The target was ORF15, a small protein chain that may be one domain of a larger protein. The site was a stretch of strands and connecting loops, offering a mix of hydrophobic, polar and charged side chains.

Target sequence: MKDKREIDRLIAEKVMGWKTQTFPNIGVTSVYTEDGELTIPKQFSPTENLDQTWSVVEKFKLVKIERDSTRSYAPYLAVIPTEERVFTAIAATPQMAICIVALNACGTDIKQ

The binder was an antibody Fv, which started as: VH: QITLKESGPTLVKPTQTLTLTCTVSGFSLKGYLVHWIRQPPGKALEWLGVILSRGLAEYNAAFMSRLTITKDNSKNQVVLTMNNMDPVDTATYYCARTGSGILGLDYWGQGTLVTVSS VL: DIQMTQSPSSLSASVGDRVTITCKASQDVDDKLAWYQQKPGKAPKLLIYDASKRQTGVPDRFSGSGYGTDFTFTISSLQPEDIATYFCQQFLDFPYTFGQGTKLEIK

Predicted structure:
Amino acid sequence: MKDKREIDRLIAEKVMGWKTQTFPNIGVTSVYTEDGELTIPKQFSPTENLDQTWSVVEKFKLVKIERDSTRSYAPYLAVIPTEERVFTAIAATPQMAICIVALNACGTDIKQ
Amino acid sequence: QITLKESGPTLVKPTQTLTLTCTVSGFSLKGYLVHWIRQPPGKALEWLGVILSRGLAEYNAAFMSRLTITKDNSKNQVVLTMNNMDPVDTATYYCARTGSGILGLDYWGQGTLVTVSS
Amino acid sequence: DIQMTQSPSSLSASVGDRVTITCKASQDVDDKLAWYQQKPGKAPKLLIYDASKRQTGVPDRFSGSGYGTDFTFTISSLQPEDIATYFCQQFLDFPYTFGQGTKLEIK
Repeated sequence: MKDKREIDRLIAEKVMGWKTQTFPNIGVTSVYTEDGELTIPKQFSPTENLDQTWSVVEKFKLVKIERDSTRSYAPYLAVIPTEERVFTAIAATPQMAICIVALNACGTDIKQ
Repeated sequence: QITLKESGPTLVKPTQTLTLTCTVSGFSLKGYLVHWIRQPPGKALEWLGVILSRGLAEYNAAFMSRLTITKDNSKNQVVLTMNNMDPVDTATYYCARTGSGILGLDYWGQGTLVTVSS
Repeated sequence: DIQMTQSPSSLSASVGDRVTITCKASQDVDDKLAWYQQKPGKAPKLLIYDASKRQTGVPDRFSGSGYGTDFTFTISSLQPEDIATYFCQQFLDFPYTFGQGTKLEIK
């Protein structure tokens, strides 16, 4: 599974269109939004914070989310249909399923 | 109106510690990064370090053994401390912020010249 | 550290001339490059960010281009007030280094 911090960074850049800078010695990534800087981890975490996940959802015309409890390790399915194809992702949380499908729909190939 | 202003001593003796204060107005330190940059007379700009909105700091490795950047959000101040000053550290010192939504330093202080001599 | 090398180091040109300054990075910096103008005794002023985007309030005669390692800054028609030193700065990785500068003078 791809690191949540790297998925958060990719969401900032590829889905939200924000610039980022990583500071490896102190272990954070700055995200430059219109309203100021947020940091990864802690302040920008669409893979964990559902309010921020919803900002990701709002970048797309249609997002479908299903929960299937019979798939105990990955009960959430997220779906983004586009003109070319239908993108899908499954994950343990709806936040992660949404973030993965959003990145794939924007041309970033995230493998589970 | 966004402003940054450097203040502190203009003359420091070799081996002493320099403390400079950058006082900001027109934006919140809670939302923006502030950088310290210096320019020796007639020479290129040198990037010293940055303090993030959360108060974590990153330093140029060439200076990190003697450089500390801190801030006090309630006073709108960013503080640079540089130990063991040497005549080669004579320079104009600037604070500057990272721009809103851009990778660039969009507002700079006027700078303060610090001379290191005996 | 990423080294930023500017060419030329100094330049004389006439009012109305097209002026071109280059900046070369020692490694790929994507589009994470800014250009600054510094007049004598003053702090630098941001002109260009993201290699090619003009900062608000910067006249159209200033432009930038490039991606990766080779970057160009252009003044399309030089004005008397453009006497300054011009610097590039990379924002890919710390330390966020500057070019050594290009001093521009009017003939």

Residues are numbered sequentially along each chain. HC and LC mark the antibody's heavy and light chains, and residues without either label belong to the target. All structures and outcomes described here were predicted by a model, and none was tested in an experiment. Each mutant was compared with the parent sequence, meaning the best design up to that point.

The first mutant, HC L56M, replaced a CDR-H2 leucine that only grazed target I26 and V28. Predicted affinity was essentially unchanged, and the leucine stayed. The methionine did settle against V28, but its flexibility may have offset the value of that contact.

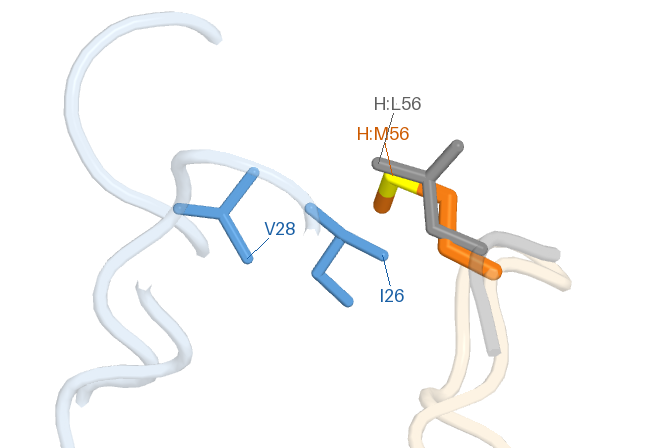
HC L56M is shown near target I26 and V28, with the old side chain gray, the new one orange and target residues blue. These views use one predicted model apiece and draw its polar contacts as dashes; the text goes by what most predictions agree on, which may be fewer bonds.

Next, HC S53T was paired with HC E58Q. The serine had hydrogen-bonded to target E37 through both backbone and side chain, while the glutamate lay against F23 and hydrogen-bonded to N25. Predicted affinity decreased sharply. The mutant could not be placed reliably on the target, so contacts could not show whether the added methyl group or the lost charge mattered more.

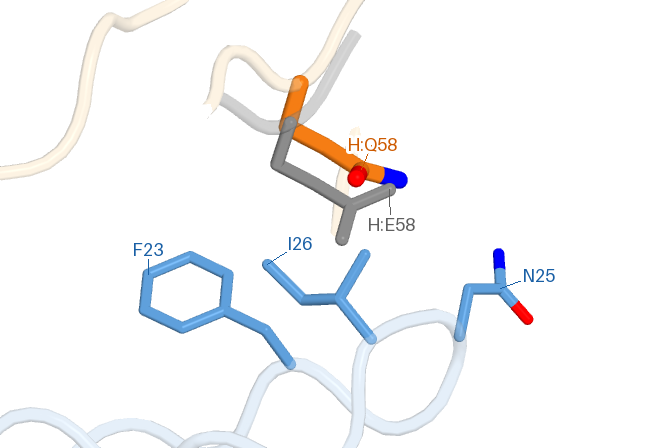
HC E58Q is shown with target F23, N25 and I26.

HC T98L and LC D50Q changed a CDR-H3 threonine resting on target Y32 and a CDR-L2 aspartate that formed a salt bridge with K19. The result was a large decrease in predicted affinity, with no dependable bound structure. Crowding near the tyrosine and loss of the charge pair were both plausible causes.

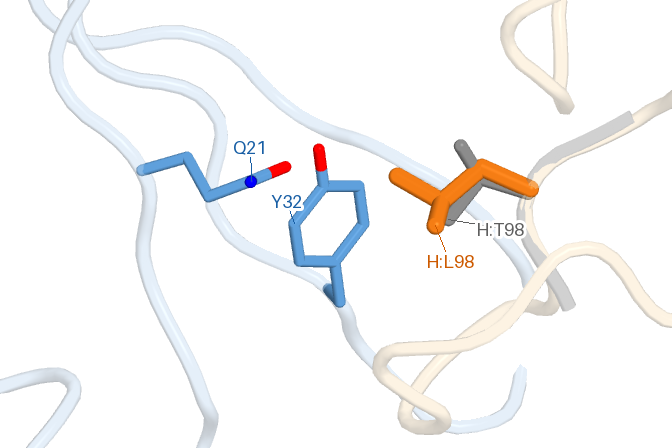
HC T98L is overlaid on the parent's pose beside target Q21 and Y32.

Another mutant combined HC S53R with HC S100N. The first serine held target E37, and the second hydrogen-bonded to the backbone of E34. Modelled affinity fell steeply, and no convincing pose emerged. An arginine beside a glutamate looks attractive, but one or both positions may have lacked room for a larger side chain.

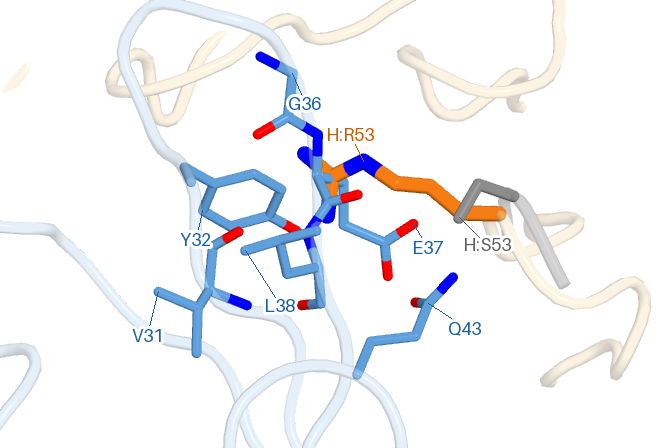
HC S53R is overlaid on the parent's pose near target Y32, G36, E37 and Q43.

HC S100G removed the side chain that bonded to E34, while LC K32R replaced a CDR-L1 lysine that only just reached target E13 and T20. Predicted affinity increased, and this mutant became the parent sequence. The arginine formed a salt bridge with E13 and a hydrogen bond to the T20 backbone, whereas the glycine merely brushed T33 and E34. Arginine's broad guanidinium group suits such double duty, although the two substitutions were not tested separately.

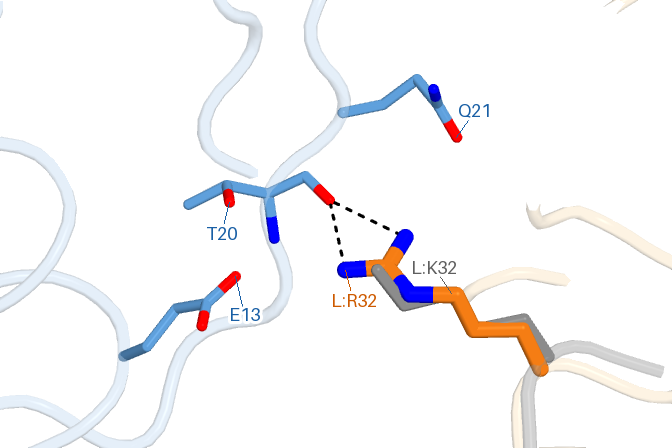
LC K32R appears with target E13, T20 and Q21.

In CDR-H1, HC G31R and HC L33W altered a glycine whose backbone bonded to that of target E37 and a leucine nestled against target Y32 and E37. Predicted affinity decreased. The arginine kept the backbone bond, and the tryptophan spread across Q21, F23, S30, Y32 and E37, hydrogen-bonding to the last. However, LC F94 and LC Y96 lost their packing against Q21, suggesting that the big ring gained contacts at its neighbours' expense.

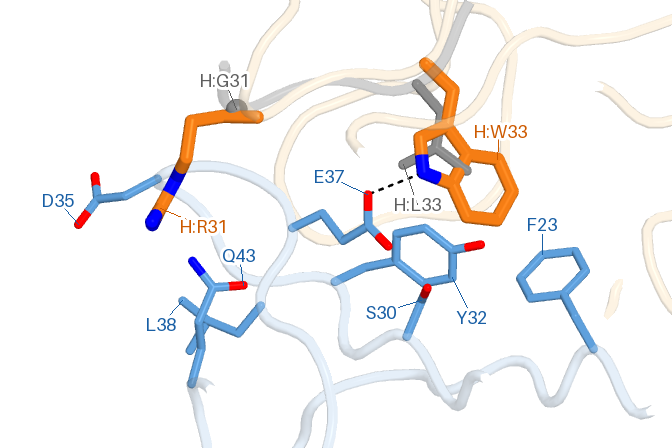
HC G31R and HC L33W are shown with target residues including F23, S30, Y32 and E37.

LC D31A came with LC F94Y. The aspartate had formed a salt bridge with target K19, and the CDR-L3 phenylalanine had leaned on Q21 and F23. Computed affinity held roughly steady, so neither substitution was kept. The alanine made no lasting contact, while the tyrosine met F23 and P24 and hydrogen-bonded to N25. A loss and a gain may have cancelled.

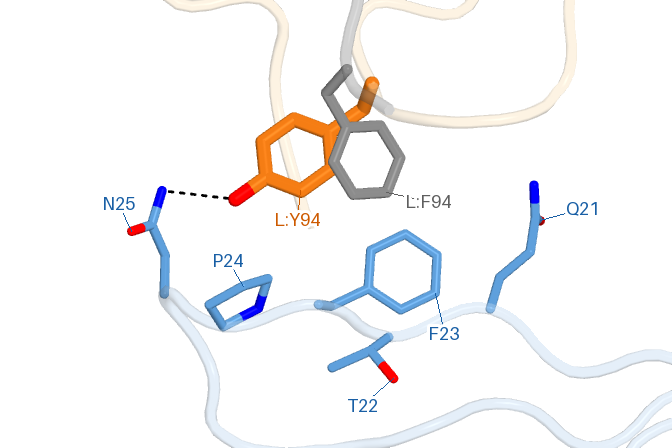
LC F94Y is shown along target Q21 through N25.

HC G100R and LC R32L replaced the glycine lying loosely by target T33 and E34 and the arginine linking E13 and T20. This pair lowered predicted affinity. The new HC arginine scarcely reached T33, and the leucine rested against K19 with neither polar interaction. Losing those bonds was a likely cost, though giving up glycine could also have contributed.

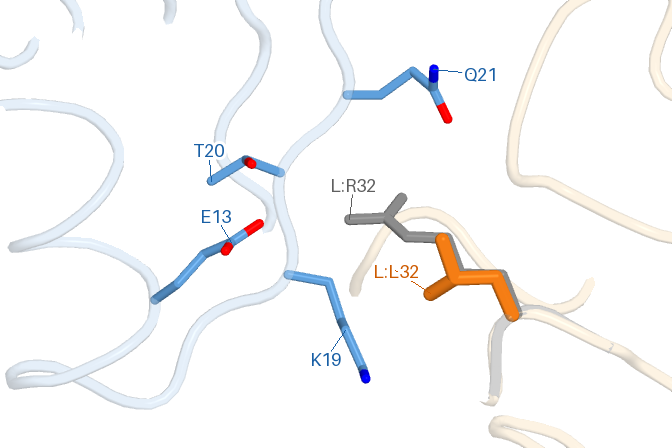
LC R32L appears with target E13, K19, T20 and Q21.

LC D50S shortened an aspartate that, in this parent sequence, made only glancing contact with target K19. There was no appreciable change in predicted affinity, and the aspartate remained. Serine touched K19 just as lightly. The charge thus seemed dispensable here, which cast some suspicion on HC T98L in the earlier pair, although that mutant had a different LC substitution and background.

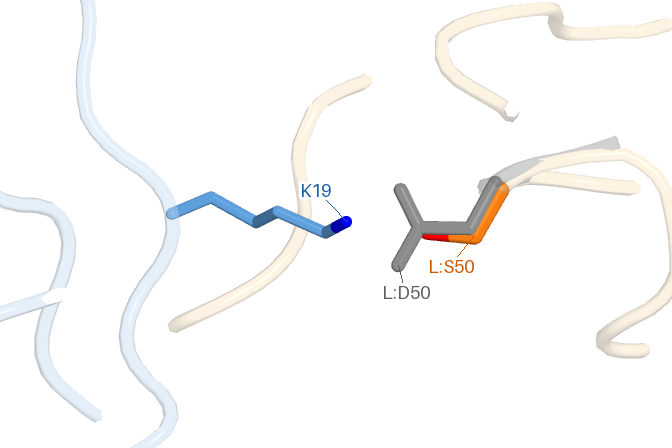
LC D50S is shown beside target K19.

The next mutant carried HC Y32T and HC G101P. The tyrosine had skimmed target E34, and the glycine had shared a backbone hydrogen bond with T33. Predicted affinity increased, and both substitutions entered the parent sequence. The threonine had no steady partner, while the proline, which has no backbone NH to donate, traded the T33 bond for packing against E34. HC E58 also gained bonds to the backbones of N25 and I26. Proline may have stiffened CDR-H3 in a useful shape, but its share of the gain was not isolated.

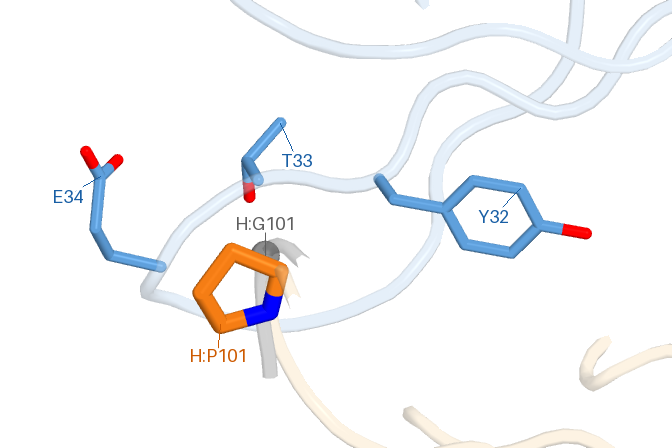
HC G101P appears with target Y32, T33 and E34.

LC D31Y and LC F91Y put tyrosines in place of the aspartate paired with target K19 and a phenylalanine whose backbone bonded to Q21. A decrease in predicted affinity followed. LC Y31 lay against K19 without a charge to offer, and LC Y91 hardly met Q21. Across the interface, HC G31 and HC L33 lost their contacts with E37, suggesting that the whole antibody had shifted.

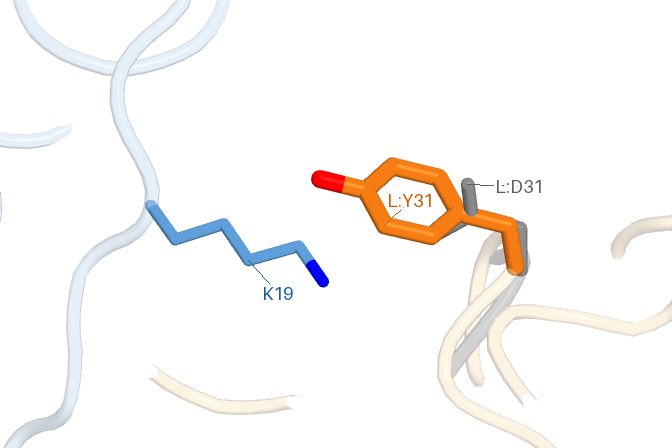
LC D31Y is shown by target K19, with the parent overlaid on the mutant's pose.

LC F91Y was then made alone, again at the residue whose backbone bonded to target Q21. Predicted affinity decreased greatly. That bond disappeared, as did the contacts of HC G31, HC L33 and HC L52 with E37. One added hydroxyl was therefore enough, perhaps because it disturbed the packing that supported the antibody's loops.

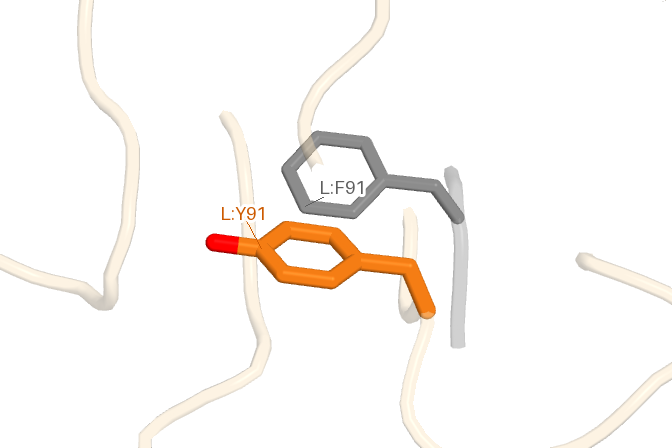
LC F91Y is shown with no target residue close enough to be drawn.

HC S53K exchanged the serine that hydrogen-bonded to target E37 for a long, positively charged lysine. Modelled affinity dropped far below that of the parent sequence. The lysine did form a salt bridge with E37, but the serine's bonds were gone, along with the HC G31 backbone bond and the packing of HC L33 against target Y32 and E37. Together with the threonine and arginine mutants, this suggested that close fit mattered more here than complementary charge.

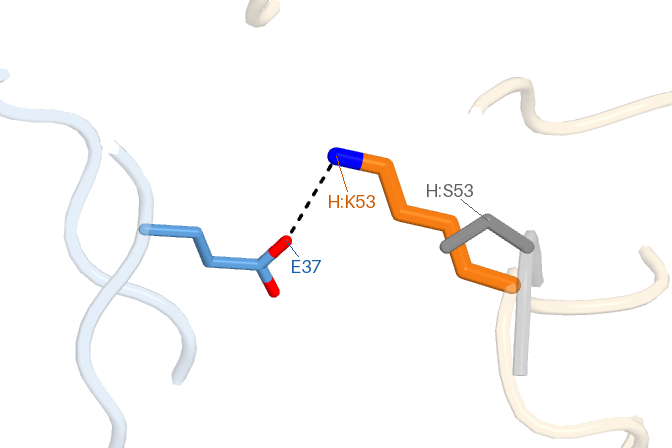
HC S53K is shown by target E37, with the parent overlaid on the mutant's pose.

HC G99Y added an aromatic ring at a CDR-H3 glycine that had no consistent contact with the target. Predicted affinity increased, making this the new parent sequence. The tyrosine lay against D35 and G36 and hydrogen-bonded to the D35 backbone. Because G36 has no side chain, it probably offered an open surface for the ring, and this apparently outweighed the loss of bonds from HC E58 to I26 and from LC F91 to Q21.

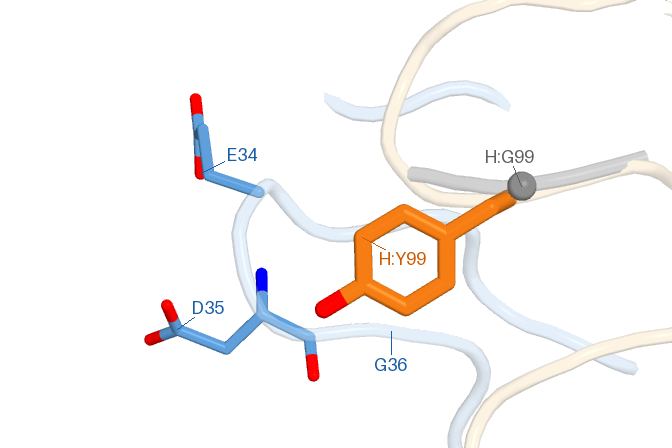
HC G99Y appears with target E34, D35 and G36.

HC L52V and HC G100W changed a leucine seated against target F23, I26 and E37 and a glycine in faint contact with target Y32, T33, E34 and G36. Computed affinity decreased markedly, and the complex could not be modelled with confidence. Valine may have been too short to span the patch, or tryptophan too bulky for the loop.

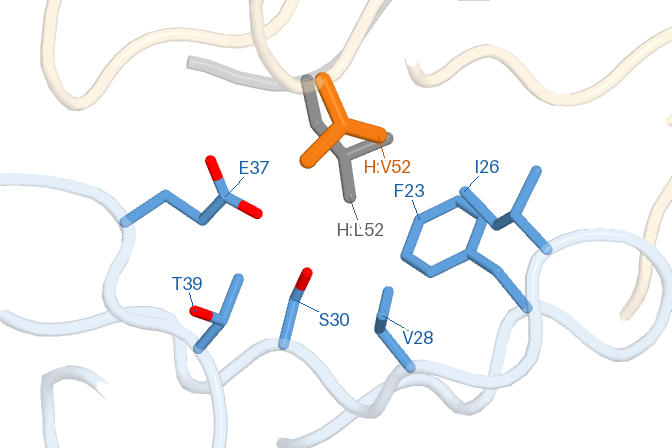
HC L52V is overlaid on the parent's pose near target F23, I26, V28 and E37.

HC L33W was tried by itself, replacing the leucine that sat against target Y32 and E37. It caused a large decrease in predicted affinity. The tryptophan contacted F23 and Y32, but HC G31 and HC S53 lost their hydrogen bonds to E37. Both mutants containing this tryptophan lost contacts elsewhere, consistent with a side chain too large for its place.

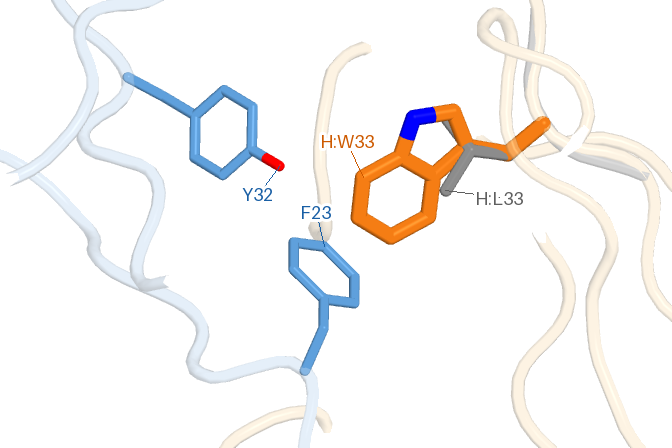
HC L33W is shown by target F23 and Y32, with the parent overlaid on the mutant's pose.

LC F94L removed a ring that by then touched target Q21, F23 and P24. Predicted affinity stayed about level, and the phenylalanine was retained. Leucine kept only the F23 contact, so modest hydrophobic cover seemed sufficient at this position.

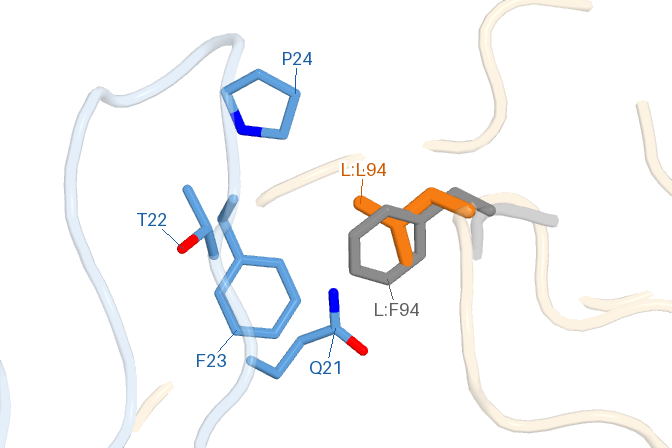
LC F94L is shown along target Q21 through P24.

HC L52I and LC R32T replaced the leucine against target F23, I26 and E37 and the arginine bonded to the T20 backbone. Predicted affinity decreased steeply, leaving no trustworthy structure to explain why. Isoleucine branches closer to the backbone than leucine and may have fitted poorly, while threonine probably lacked arginine's reach.

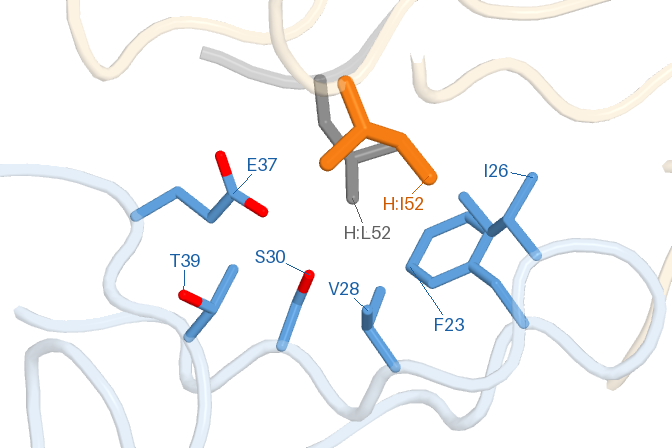
HC L52I is overlaid on the parent's pose near target F23, I26, V28 and E37.

The best design carried HC Y32T, HC G99Y, HC S100G, HC G101P and LC K32R. Its predicted affinity was far higher than that of the starting antibody, although confidence in the modelled interface was only moderate.

Final sequence: VH: QITLKESGPTLVKPTQTLTLTCTVSGFSLKGTLVHWIRQPPGKALEWLGVILSRGLAEYNAAFMSRLTITKDNSKNQVVLTMNNMDPVDTATYYCARTYGPILGLDYWGQGTLVTVSS VL: DIQMTQSPSSLSASVGDRVTITCKASQDVDDRLAWYQQKPGKAPKLLIYDASKRQTGVPDRFSGSGYGTDFTFTISSLQPEDIATYFCQQFLDFPYTFGQGTKLEIK

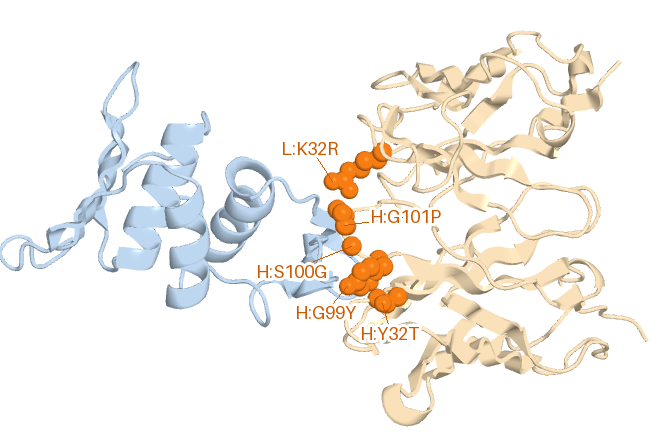
The final complex is shown with the target pale blue, the antibody pale orange and the side chains that differ from the start as orange spheres.

Overall, the predictions favored a snug fit around target E37, built from the HC G31 backbone, a small hydrogen-bonding serine at HC 53, and leucines at HC 33 and HC 52 that also covered target Y32, F23 and I26. Nearby, HC E58 bonded to N25, and HC R54, which was never varied, bonded to T39. Along the target loop from E34 to G36, they favored a tyrosine at HC 99, followed by a glycine and a proline that each arrived with another substitution. In the light chain, the preferred designs had a long hydrogen-bond donor, LC R32, reaching the T20 backbone, although its salt bridge with E13 did not persist. LC Y96 held Q21, while LC 94, HC 56 and each of the LC aspartates facing K19 tolerated some change.

The predictions argued most directly against tryptophan at HC 33, lysine at HC 53 and tyrosine at LC 91, each of which alone disrupted contacts with E37. Paired substitutions warned, less conclusively, against beta-branched residues at HC 52 or HC 53, larger side chains at HC 98 or HC 100, and shorter ones at LC 32. Added bulk was favored where it reached the D35 and G36 surface and left the hydrogen bonds around E37 intact.